The target is a site-specific, adenine-specific DNA methyltransferase from Bacillota, or possibly one domain of it. The site is a helical surface bearing a tryptophan, leucines and several basic side chains. The binder is an antibody Fv with a heavy chain (HC) and a light chain (LC).

Target sequence: MENYTNEELTAALWEVASTISKCEKMQGKFAQGTSQCSLLRNRIKAMDISKLLIENKLAKKEQKIIEQYTKEELIKALKPVVSVISKCEKAQGKFEEGTTHHRRLENLIKAMNISKGLLEEQLTLME

Starting binder: VH: QVQLQQSGAELVKPGASVKLSCKASGYTEEFGLMNWVRQRPEQGLEWIGWINPQTGVTQYNEKFKGKATLTTDTSSSTAYMQLSRLTSEDSAVYFCARFIIARQEMYWGQGTLVTVSA VL: DIVMTQSPATLSVTPGDRVSLSCRASQSIEDDVHWYQQKSHESPRLLIKYADVLLSGIPSRFSGSGSGSDFTLSINSVEPEDVGVYYCQNIFVMPLTFGAGTKLELK

Predicted structure:
């Protein structure tokens, strides 16, 4: 399995927490029951799972993910994470390498790929 | 509630080094980033960098690399900043500020005045 | 590095005034701006995160707006206790630069 440095994990935690906050801000702008609100709810849940996985890696602890989430919930979290990666990659293609926006999206894509990798690793360990 | 207590004022000669401390108390178990910020007289805030107190991971503003060194002692819940090769331009108040990542809340220390060759 | 430009440098007000403080980023930074208040002889306090989200415990007379490169902090009815310096901060990319501040003072 991939070994991420503490530096990479800390940067990923920053980006995941930022993503949660922005999703929560946006979710408050849609009425409950809409597809936009549901998409954001699913994304927030996937980011919350990602946050816990990153925090556990940084703390070198693994017991809490099993206590909080089922295997089914972890499987369902993959799609929102992959969706964020795809969205960011498309957006990044609109900016030239070396620009600030390209760099910000690179950081976010790396964080989401770390999240995806940790999810996949955890799922392997559970079966 | 998180509270940050910074070390007392420092009066130092040019060329010297000083080590400032920032002790956290209260609820500190959540992941946070200890930021350090400089405020020179009649000037604004300057971000120096941050340290993750639990892992020792740091990020620096390039402007302060070689000037500032951030460290932590998890057993005492204390973060440190060493300032090296001080000049009069380093005379300032230095704040620590803990950003709790999950709650996106920020708690500030009271600041430490550093005076070089005053 | 992203430069955060605040204007005006000083704003003299009368209690009850509605005021707006400007912050401009040198590049688009989406809504990744924090706003701080620093009263005389005090530490800064985070007022607003992500351009327009008010922190718990901050009076509702404060609000934020903007996205991209232009951001505004508004106080809809200034109180004497609001005197101080207000800073915006880039949180889009490192280094997490601050603006030079806007000093709010009473006439």
């Amino acid at each position: 399995m991939e070994n991420y440095t503490n530096e990479e994990l800390t940067a990923a935690l920053w980006e995941v927490a930022s993503t949660i906050s922005k999703c929560e801000k946006m979710q408050g702008k849609f009425a409950q029951g809409t597809s936009q609100c549901s998409l954001l709810r699913n994304r927030i849940k996937a980011m919350d799972i990602s946050k816990l996985l990153i925090e556990n890696k940084l703390a070198k602890k693994e017991q809490k993910i099993i206590e909080q989430y089922t295997k089914e919930e972890l499987i369902k979290a993959l799609k929102p994470v992959v969706s964020v990666i795809s969205k960011c990659e498309k957006a990044q293609g609109k900016f030239e390498e070396g620009t600030t926006h390209h760099r910000r999206l690179e950081n976010l894509i790396k964080a989401m790929n770390i999240s995806k990798g940790l999810l996949e690793e955890q799922l392997t360990l559970m079966e | 509630q998180v509270q940050l207590q910074q070390s007392g004022a420092e009066l130092v000669k040019p060329g010297a080094s000083v080590k400032l401390s920032c002790k956290a108390s209260g609820y500190t178990e959540e992941f946070g980033l200890m930021n350090w910020v400089r405020q020179r007289p009649e000037q604004g805030l300057e971000w120096i960098g941050w340290i993750n107190p639990q892992t020792g991971v740091t990020q620096y503003n390039e402007k302060f690399k070689g000037k500032a060194t951030l460290t932590t002692d998890t057993s005492s819940s204390t973060a440190y900043m060493q300032l090296s090769r001080l000049t009069s331009e380093d005379s300032a108040v230095y704040f620590c500020a803990r950003f709790i990542i999950a709650r996106q809340e920020m708690y500030w220390g009271q600041g430490t005045l550093v005076t070089v060759s005053a | 590095d992203i430069v955060m430009t605040q204007s005006p440098a000083t704003l003299s007000v009368t209690p009850g005034d509605r005021v707006s403080l400007s912050c401009r980023a040198s590049q688009s930074i989406e809504d990744d701006v924090h706003w701080y208040q620093q009263k005389s002889h005090e530490s800064p306090r985070l007022l607003i995160k992500y351009a327009d989200v008010l922190l718990s415990g901050i009076p509702s007379r404060f609000s934020g707006s903007g996205s991209g490169s232009d951001f505004t902090l508004s106080i809809n009815s200034v109180e004497p206790e609001d005197v101080g310096v207000y800073y915006c901060q880039n949180i889009f990319v490192m280094p997490l630069t601050f603006g030079a501040g806007t000093k709010l003072e009473l006439k």

Numbering runs sequentially along each chain, without an antibody numbering scheme. Every structure and binding outcome here comes from computation, and none from experiment.

At the start, the HC lies against target Asn6, Leu13, Trp14 and Leu58, while the LC faces target Lys22, Lys25 and the stretch from Thr100 to Arg104. Each trial modifies the incumbent, the best design so far, and is compared with it.

## Trial 1: LC 31, 32 and 49

Changing LC aspartate 31 to phenylalanine, aspartate 32 to glycine and lysine 49 to arginine greatly decreases predicted affinity. In the incumbent, LC Asp31 forms salt bridges with target Lys22 and Lys25, and LC Asp32 with target Lys22 and Arg104. The framework residue LC Lys49 only grazes target Ser21.

The variant cannot be placed reliably, so its contacts are unknown. Removing negative charge opposite a basic patch is a plausible cause, though no replacement is isolated. The incumbent stays.

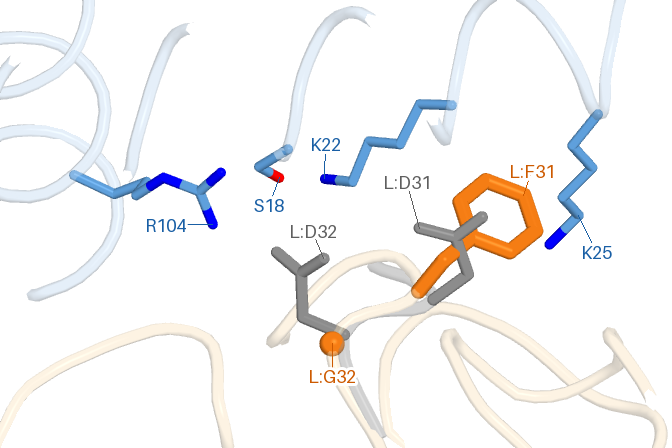
LC aspartate 31 to phenylalanine and aspartate 32 to glycine are overlaid on the earlier pose, with old side chains gray, new ones orange, and target Ser18, Lys22, Lys25 and Arg104 blue. Throughout, dashed lines are the polar contacts of just the one model drawn; the text counts only contacts that most of the models share.

## Trial 2: HC 102

The HC alanine 102 to serine variant and the incumbent are predicted to bind about the same. Alanine rests against target Lys51, whereas the more polar serine hardly reaches it. That small contact seems to matter little, and alanine is retained.

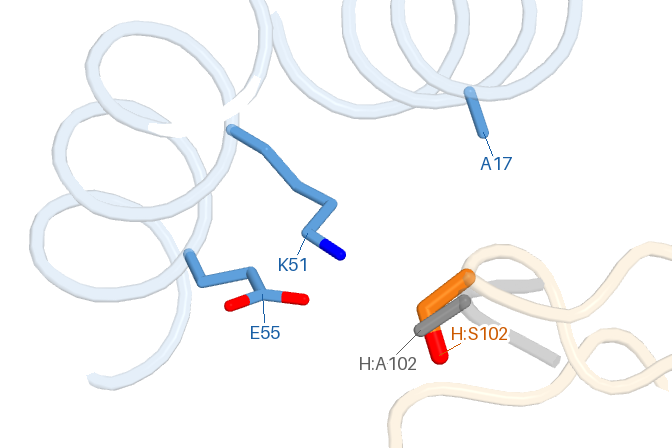
HC alanine 102 to serine is shown with target Ala17, Lys51 and Glu55.

## Trial 3: HC 59 and 104, LC 93

A binder carrying HC glutamine 59 to arginine, HC glutamine 104 to tyrosine and LC valine 93 to aspartate underperforms the incumbent in predicted binding. Beforehand, HC Gln59 brushes target Glu7, HC Gln104 hydrogen-bonds to target Ser21, and LC Val93 lies against target Thr100, Arg103 and Arg104.

The new charges look complementary to their target neighbours, but the variant has no dependable modelled pose, so contacts cannot explain the loss. The set is discarded.

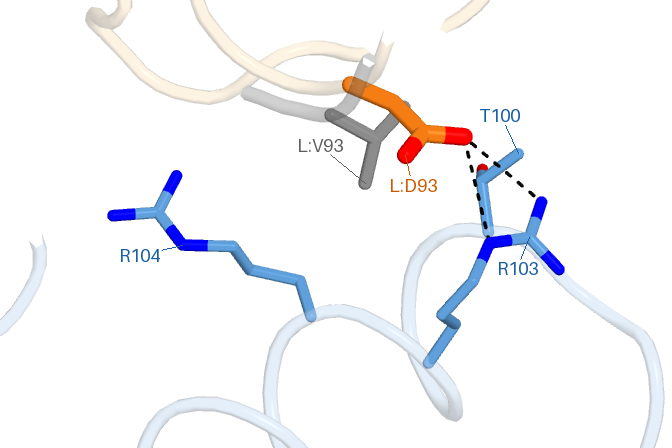
LC valine 93 to aspartate is shown with target Thr100, Arg103 and Arg104.

## Trial 4: LC 28

The LC serine 28 to glutamate variant is predicted to bind about as well as the incumbent. This position hydrogen-bonds to target His101 through its backbone, which either residue can do. Glutamate adds packing against that histidine, while LC Tyr50 loses its hydrogen bond to target Ser18. Serine stays.

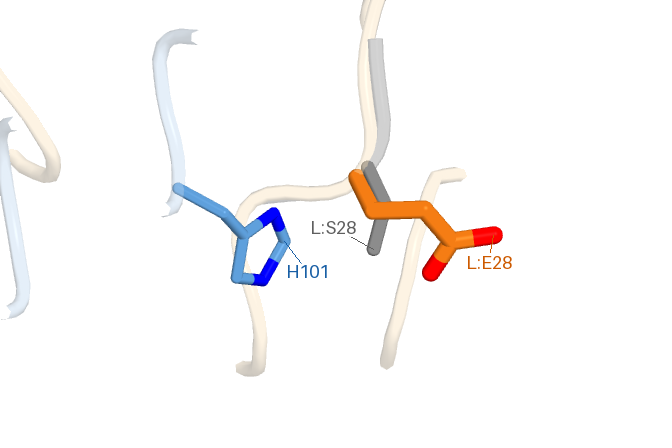
LC serine 28 to glutamate is shown beside target His101.

## Trial 5: HC 32

As far as predicted binding goes, HC glycine 32 to tyrosine is beneficial. Neither residue, in the first HC binding loop, makes lasting contact with the target, but HC Gln104 gains packing against target Ser18. The effect may be indirect: replacing a flexible glycine could steady the loop or support its neighbours. This variant becomes the incumbent.

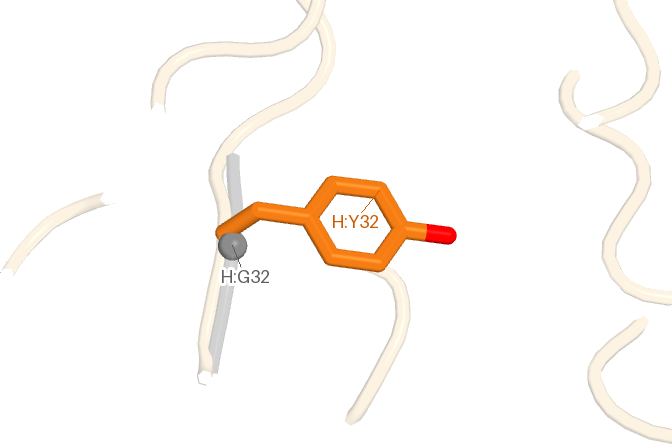
HC glycine 32 to tyrosine is shown, with no target residue near enough to draw.

## Trial 6: HC 55, LC 93 and 96

In the presence of HC threonine 55 to valine, LC valine 93 to asparagine and LC leucine 96 to phenylalanine, predicted binding appears greatly enhanced. HC Val55, with a methyl in place of threonine's hydroxyl, keeps the contact with target Asn6 and adds target Leu58. LC Phe96 settles against target Trp14, which leucine only skimmed. LC Asn93 gives up packing with target Arg104 but hydrogen-bonds to the backbone of target Thr100. Elsewhere, HC Asn52 gains contact with target Thr10.

Better coverage of hydrophobic surface is a reasonable explanation, although this trial cannot divide the credit. All three replacements are carried forward.

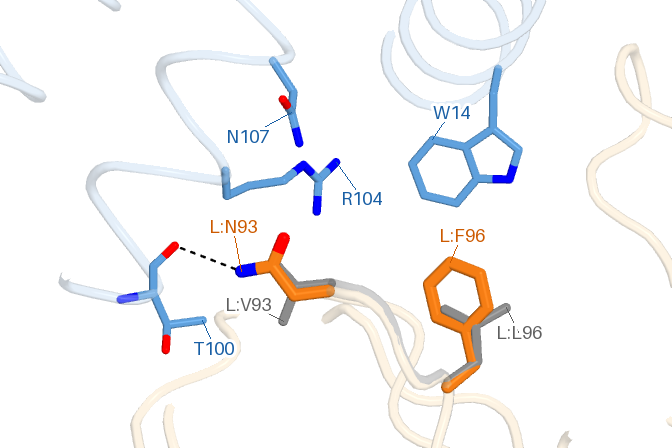
LC valine 93 to asparagine and leucine 96 to phenylalanine are shown with target Trp14, Thr100, Arg104 and Asn107.

## Trial 7: HC 99

Changing HC phenylalanine 99 to isoleucine decreases predicted affinity. Both side chains reach target Trp14 from the third HC loop, but a flat ring probably fits the indole better than a branched aliphatic group does. HC Gln104 also loses target Ser18, and new contacts elsewhere, including HC Ile101 with target Trp14, do not compensate. Phenylalanine stays.

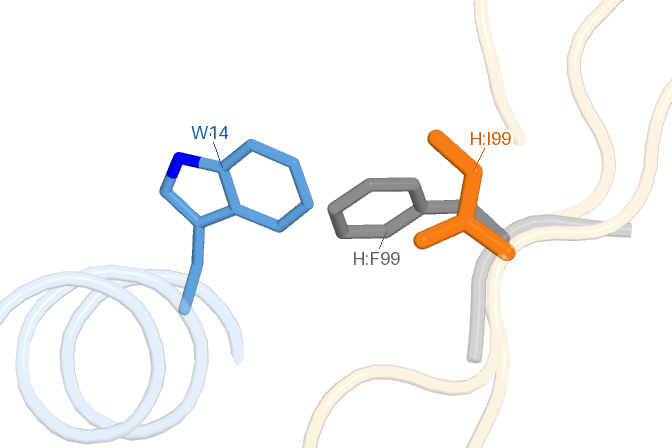
HC phenylalanine 99 to isoleucine is shown beside target Trp14.

## Trial 8: LC 50

Set against the incumbent, the LC tyrosine 50 to phenylalanine variant is predicted to bind tighter. The ring, in the second LC loop, still lies against target Ser21 and Lys22, and the backbone still bonds to target Lys25. Only the hydroxyl and its hydrogen bond to target Ser18 disappear. That bond may not repay the cost of stripping water from the hydroxyl. The replacement is kept.

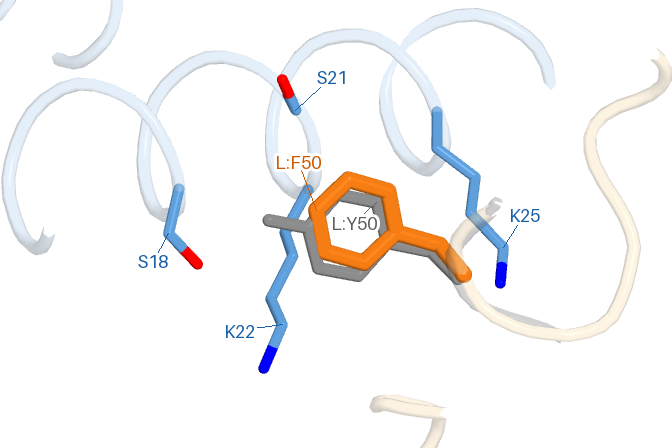
LC tyrosine 50 to phenylalanine is shown with target Ser18, Ser21, Lys22 and Lys25.

## Trial 9: LC 93

The binder carrying LC asparagine 93 to valine roughly matches the incumbent in predicted binding. This reversion trades the hydrogen bond to the target Thr100 backbone for broader packing across target Thr100, Arg103 and Arg104. It suggests that the gain in trial 6 owes more to HC Val55, LC Phe96 or both. Asparagine remains.

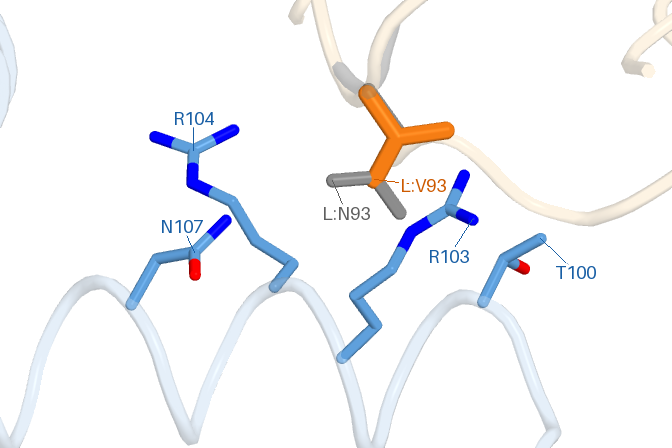
LC asparagine 93 to valine is shown with target Thr100, Arg103, Arg104 and Asn107.

## Trial 10: HC 54

The HC glutamine 54 to aspartate variant is expected to bind about as well as the incumbent. Glutamine only brushes target Leu58 and Ala59, and the shorter aspartate makes no persistent contact. The position appears peripheral and is left unchanged.

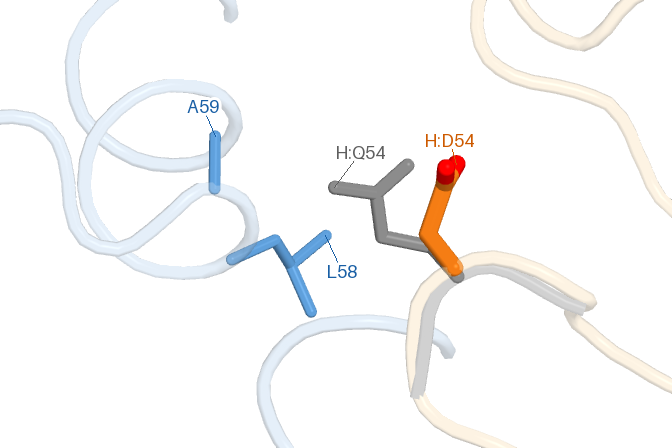
HC glutamine 54 to aspartate is shown with target Leu58 and Ala59.

## Trial 11: HC 101

For predicted binding, HC isoleucine 101 to leucine is neutral. Leucine keeps the contact with target Leu13 and adds target Trp14, while HC Gln104 loses target Ala17. These similarly sized hydrophobic residues seem interchangeable here, and isoleucine stays.

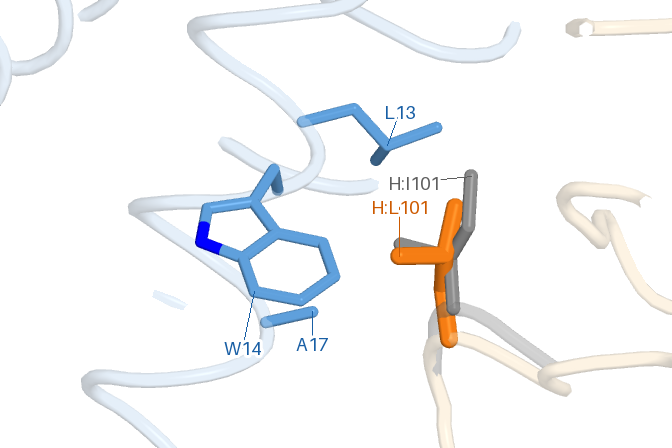
HC isoleucine 101 to leucine is shown with target Leu13, Trp14 and Ala17.

## Trial 12: LC 92

With LC phenylalanine 92 to glutamine, modelled binding appears unaffected. Phenylalanine lies against target Thr100, His101 and Arg104, and its backbone bonds to that arginine. Glutamine still touches target Thr100 and Arg104, and hydrogen-bonds to Thr100 and the His101 backbone. Nearby, LC Gln27 and Glu30 gain contacts as LC Ser28 loses its bond to target His101. Polar contacts apparently substitute for aromatic packing, but the incumbent stands.

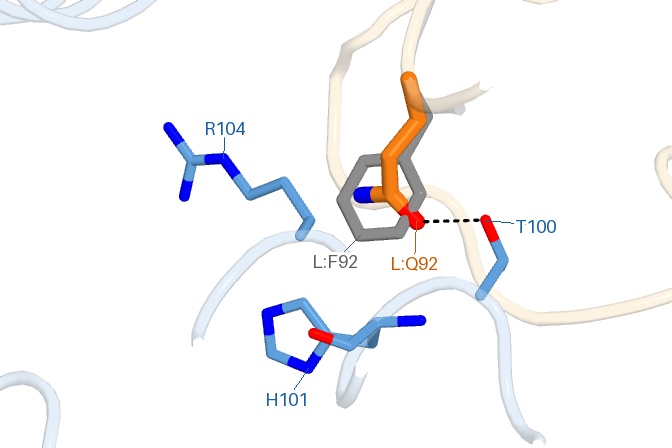
LC phenylalanine 92 to glutamine is shown with target Thr100, His101 and Arg104.

## Trial 13: HC 55, LC 50 and 52

Changing HC valine 55 to leucine, LC phenylalanine 50 to leucine and LC aspartate 52 to glutamine sharply decreases predicted affinity. HC Leu55 keeps target Asn6 but loses target Leu58. LC Leu50 retains its backbone bond but no longer covers target Ser21 and Lys22, and neutral LC Gln52 forfeits the salt bridge to target Lys25. HC Trp50 and Asn52 also lose their hold on target Thr10. Any of these losses could contribute, and the set is discarded.

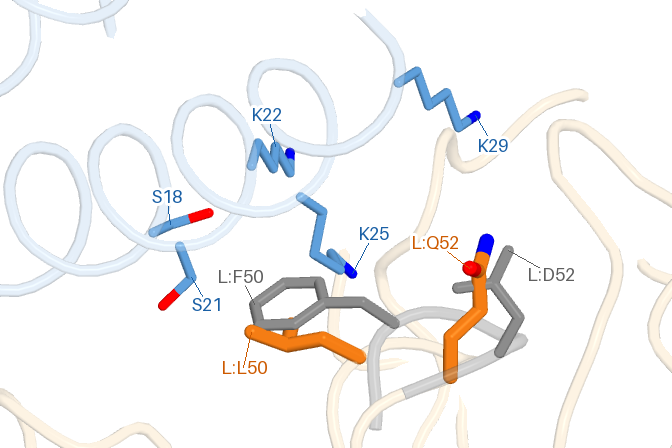
LC phenylalanine 50 to leucine and aspartate 52 to glutamine are shown with target Ser18, Ser21, Lys22, Lys25 and Lys29.

## Trial 14: HC 55 and 99, LC 28

Compared with the incumbent, the variant with HC valine 55 to histidine, HC phenylalanine 99 to tryptophan and LC serine 28 to leucine is predicted to bind more weakly. HC His55 keeps target Asn6 and Leu58 and adds a hydrogen bond to the latter's backbone. HC Trp99 still meets target Trp14, and LC Leu28 keeps the backbone bond to target His101.

However, HC Trp50 and Asn52 lose packing against target Thr10, with HC Trp50 now touching target Trp14. The bulkier HC residues may displace their neighbours. None of the replacements is kept.

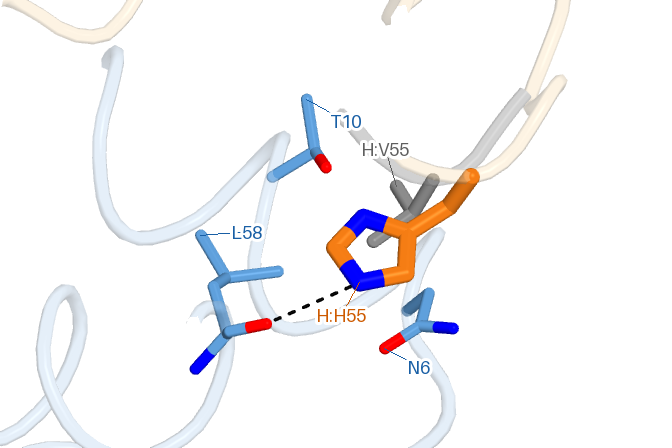
HC valine 55 to histidine is shown with target Asn6, Thr10 and Leu58.

## Trial 15: HC 103, LC 32 and 93

A binder carrying HC arginine 103 to alanine, LC aspartate 32 to proline and LC asparagine 93 to histidine falls short of the incumbent in predicted binding. HC Ala103 gives up only a marginal contact with target Ser21. LC Pro32 loses the salt bridges to target Lys22 and Arg104, and LC His93 touches target Thr100 and Arg104 without asparagine's hydrogen bond.

LC Asp31 gains target Arg104 but loses target Lys25, while LC Glu30 and Phe50 lose target Lys22. A disturbed charge network is a likely cause, though proline cannot be singled out. The incumbent stays.

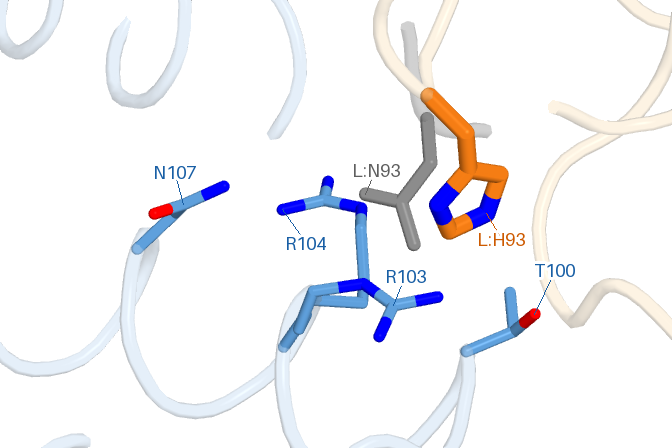
LC asparagine 93 to histidine is shown with target Thr100, Arg103, Arg104 and Asn107.

## Trial 16: HC 101

The HC isoleucine 101 to tyrosine variant is computed to bind about as well as the incumbent. Tyrosine extends the packing from target Leu13 to Trp14 and Ala17, and hydrogen-bonds to the target Thr10 backbone. Meanwhile HC Gln104 loses target Ala17 and Ser18, so gains and losses may cancel. Isoleucine is retained.

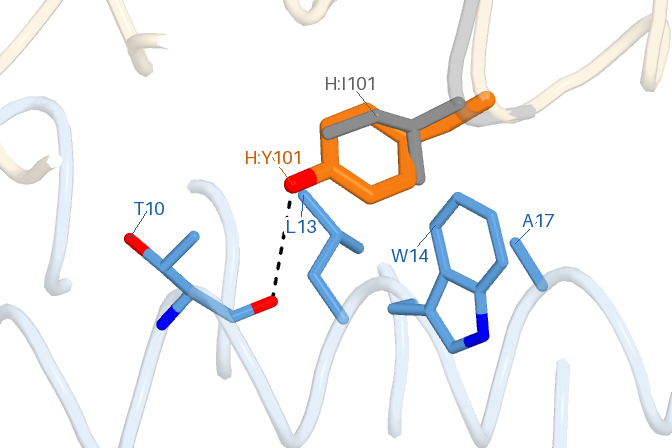
HC isoleucine 101 to tyrosine is shown with target Thr10, Leu13, Trp14 and Ala17.

## Trial 17: LC 30

As far as predicted binding goes, LC glutamate 30 to tyrosine is neutral. A salt bridge with target Lys22 gives way to packing against target His101. The bridge may be dispensable because LC Asp31 and Asp32 also pair with that lysine. Glutamate stays.

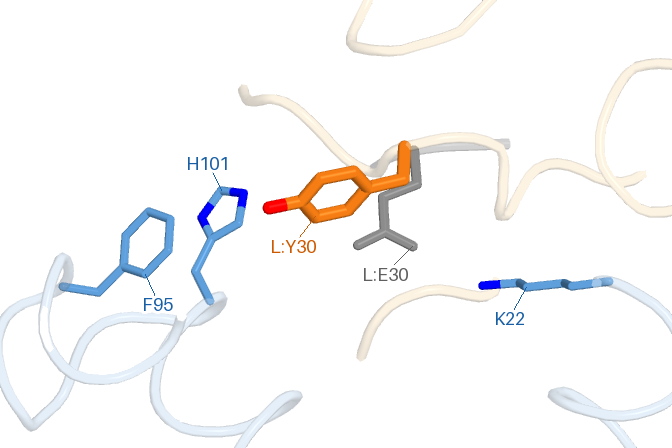
LC glutamate 30 to tyrosine is shown with target Lys22, Phe95 and His101.

## What the predictions favor

The best design overall is the incumbent from trial 8, predicted to bind far better than the start. It carries HC glycine 32 to tyrosine, HC threonine 55 to valine, LC tyrosine 50 to phenylalanine, LC valine 93 to asparagine and LC leucine 96 to phenylalanine.

Final binder: VH: QVQLQQSGAELVKPGASVKLSCKASGYTEEFYLMNWVRQRPEQGLEWIGWINPQVGVTQYNEKFKGKATLTTDTSSSTAYMQLSRLTSEDSAVYFCARFIIARQEMYWGQGTLVTVSA VL: DIVMTQSPATLSVTPGDRVSLSCRASQSIEDDVHWYQQKSHESPRLLIKFADVLLSGIPSRFSGSGSGSDFTLSINSVEPEDVGVYYCQNIFNMPFTFGAGTKLELK

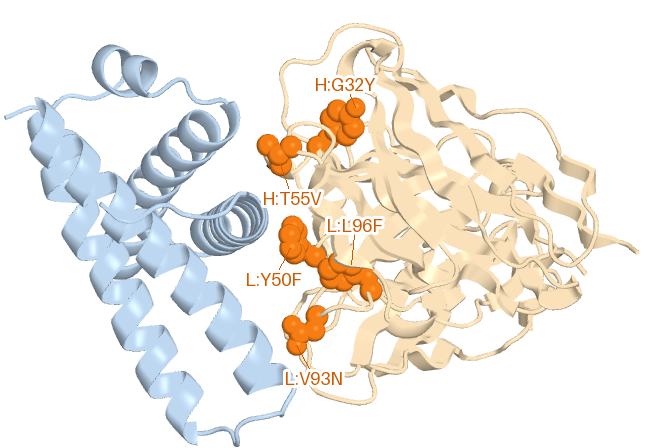
The final complex is shown with the target pale blue, the binder pale orange and the side chains that differ from the start as orange spheres.

Around target Trp14, the predictions favor a hydrophobic surround of HC Leu33, HC Phe99 and LC Phe96. Alongside it, HC Phe31 covers target Leu13 and Leu58, a compact valine at HC 55 spans target Asn6 and Leu58, and HC Trp50 and Asn52 hold target Thr10. The evidence for HC Val55 and LC Phe96 is joint. Tyrosine is preferred to glycine at HC 32, apparently for indirect reasons.

Opposite target Lys22, Lys25 and Arg104, the favored designs keep aspartates at LC 31, 32 and 52, with a ring lacking a hydroxyl at LC 50. There is more latitude at HC 54, 101 and 102 and at LC 28, 30 and 92, and LC 93 accepts valine or asparagine.

The predictions argue against exchanging the HC 99 ring for isoleucine. Less directly, since the evidence comes from combined replacements, they discourage removing the LC aspartates, giving up the LC 50 ring, or adding bulk at HC 55 and 99.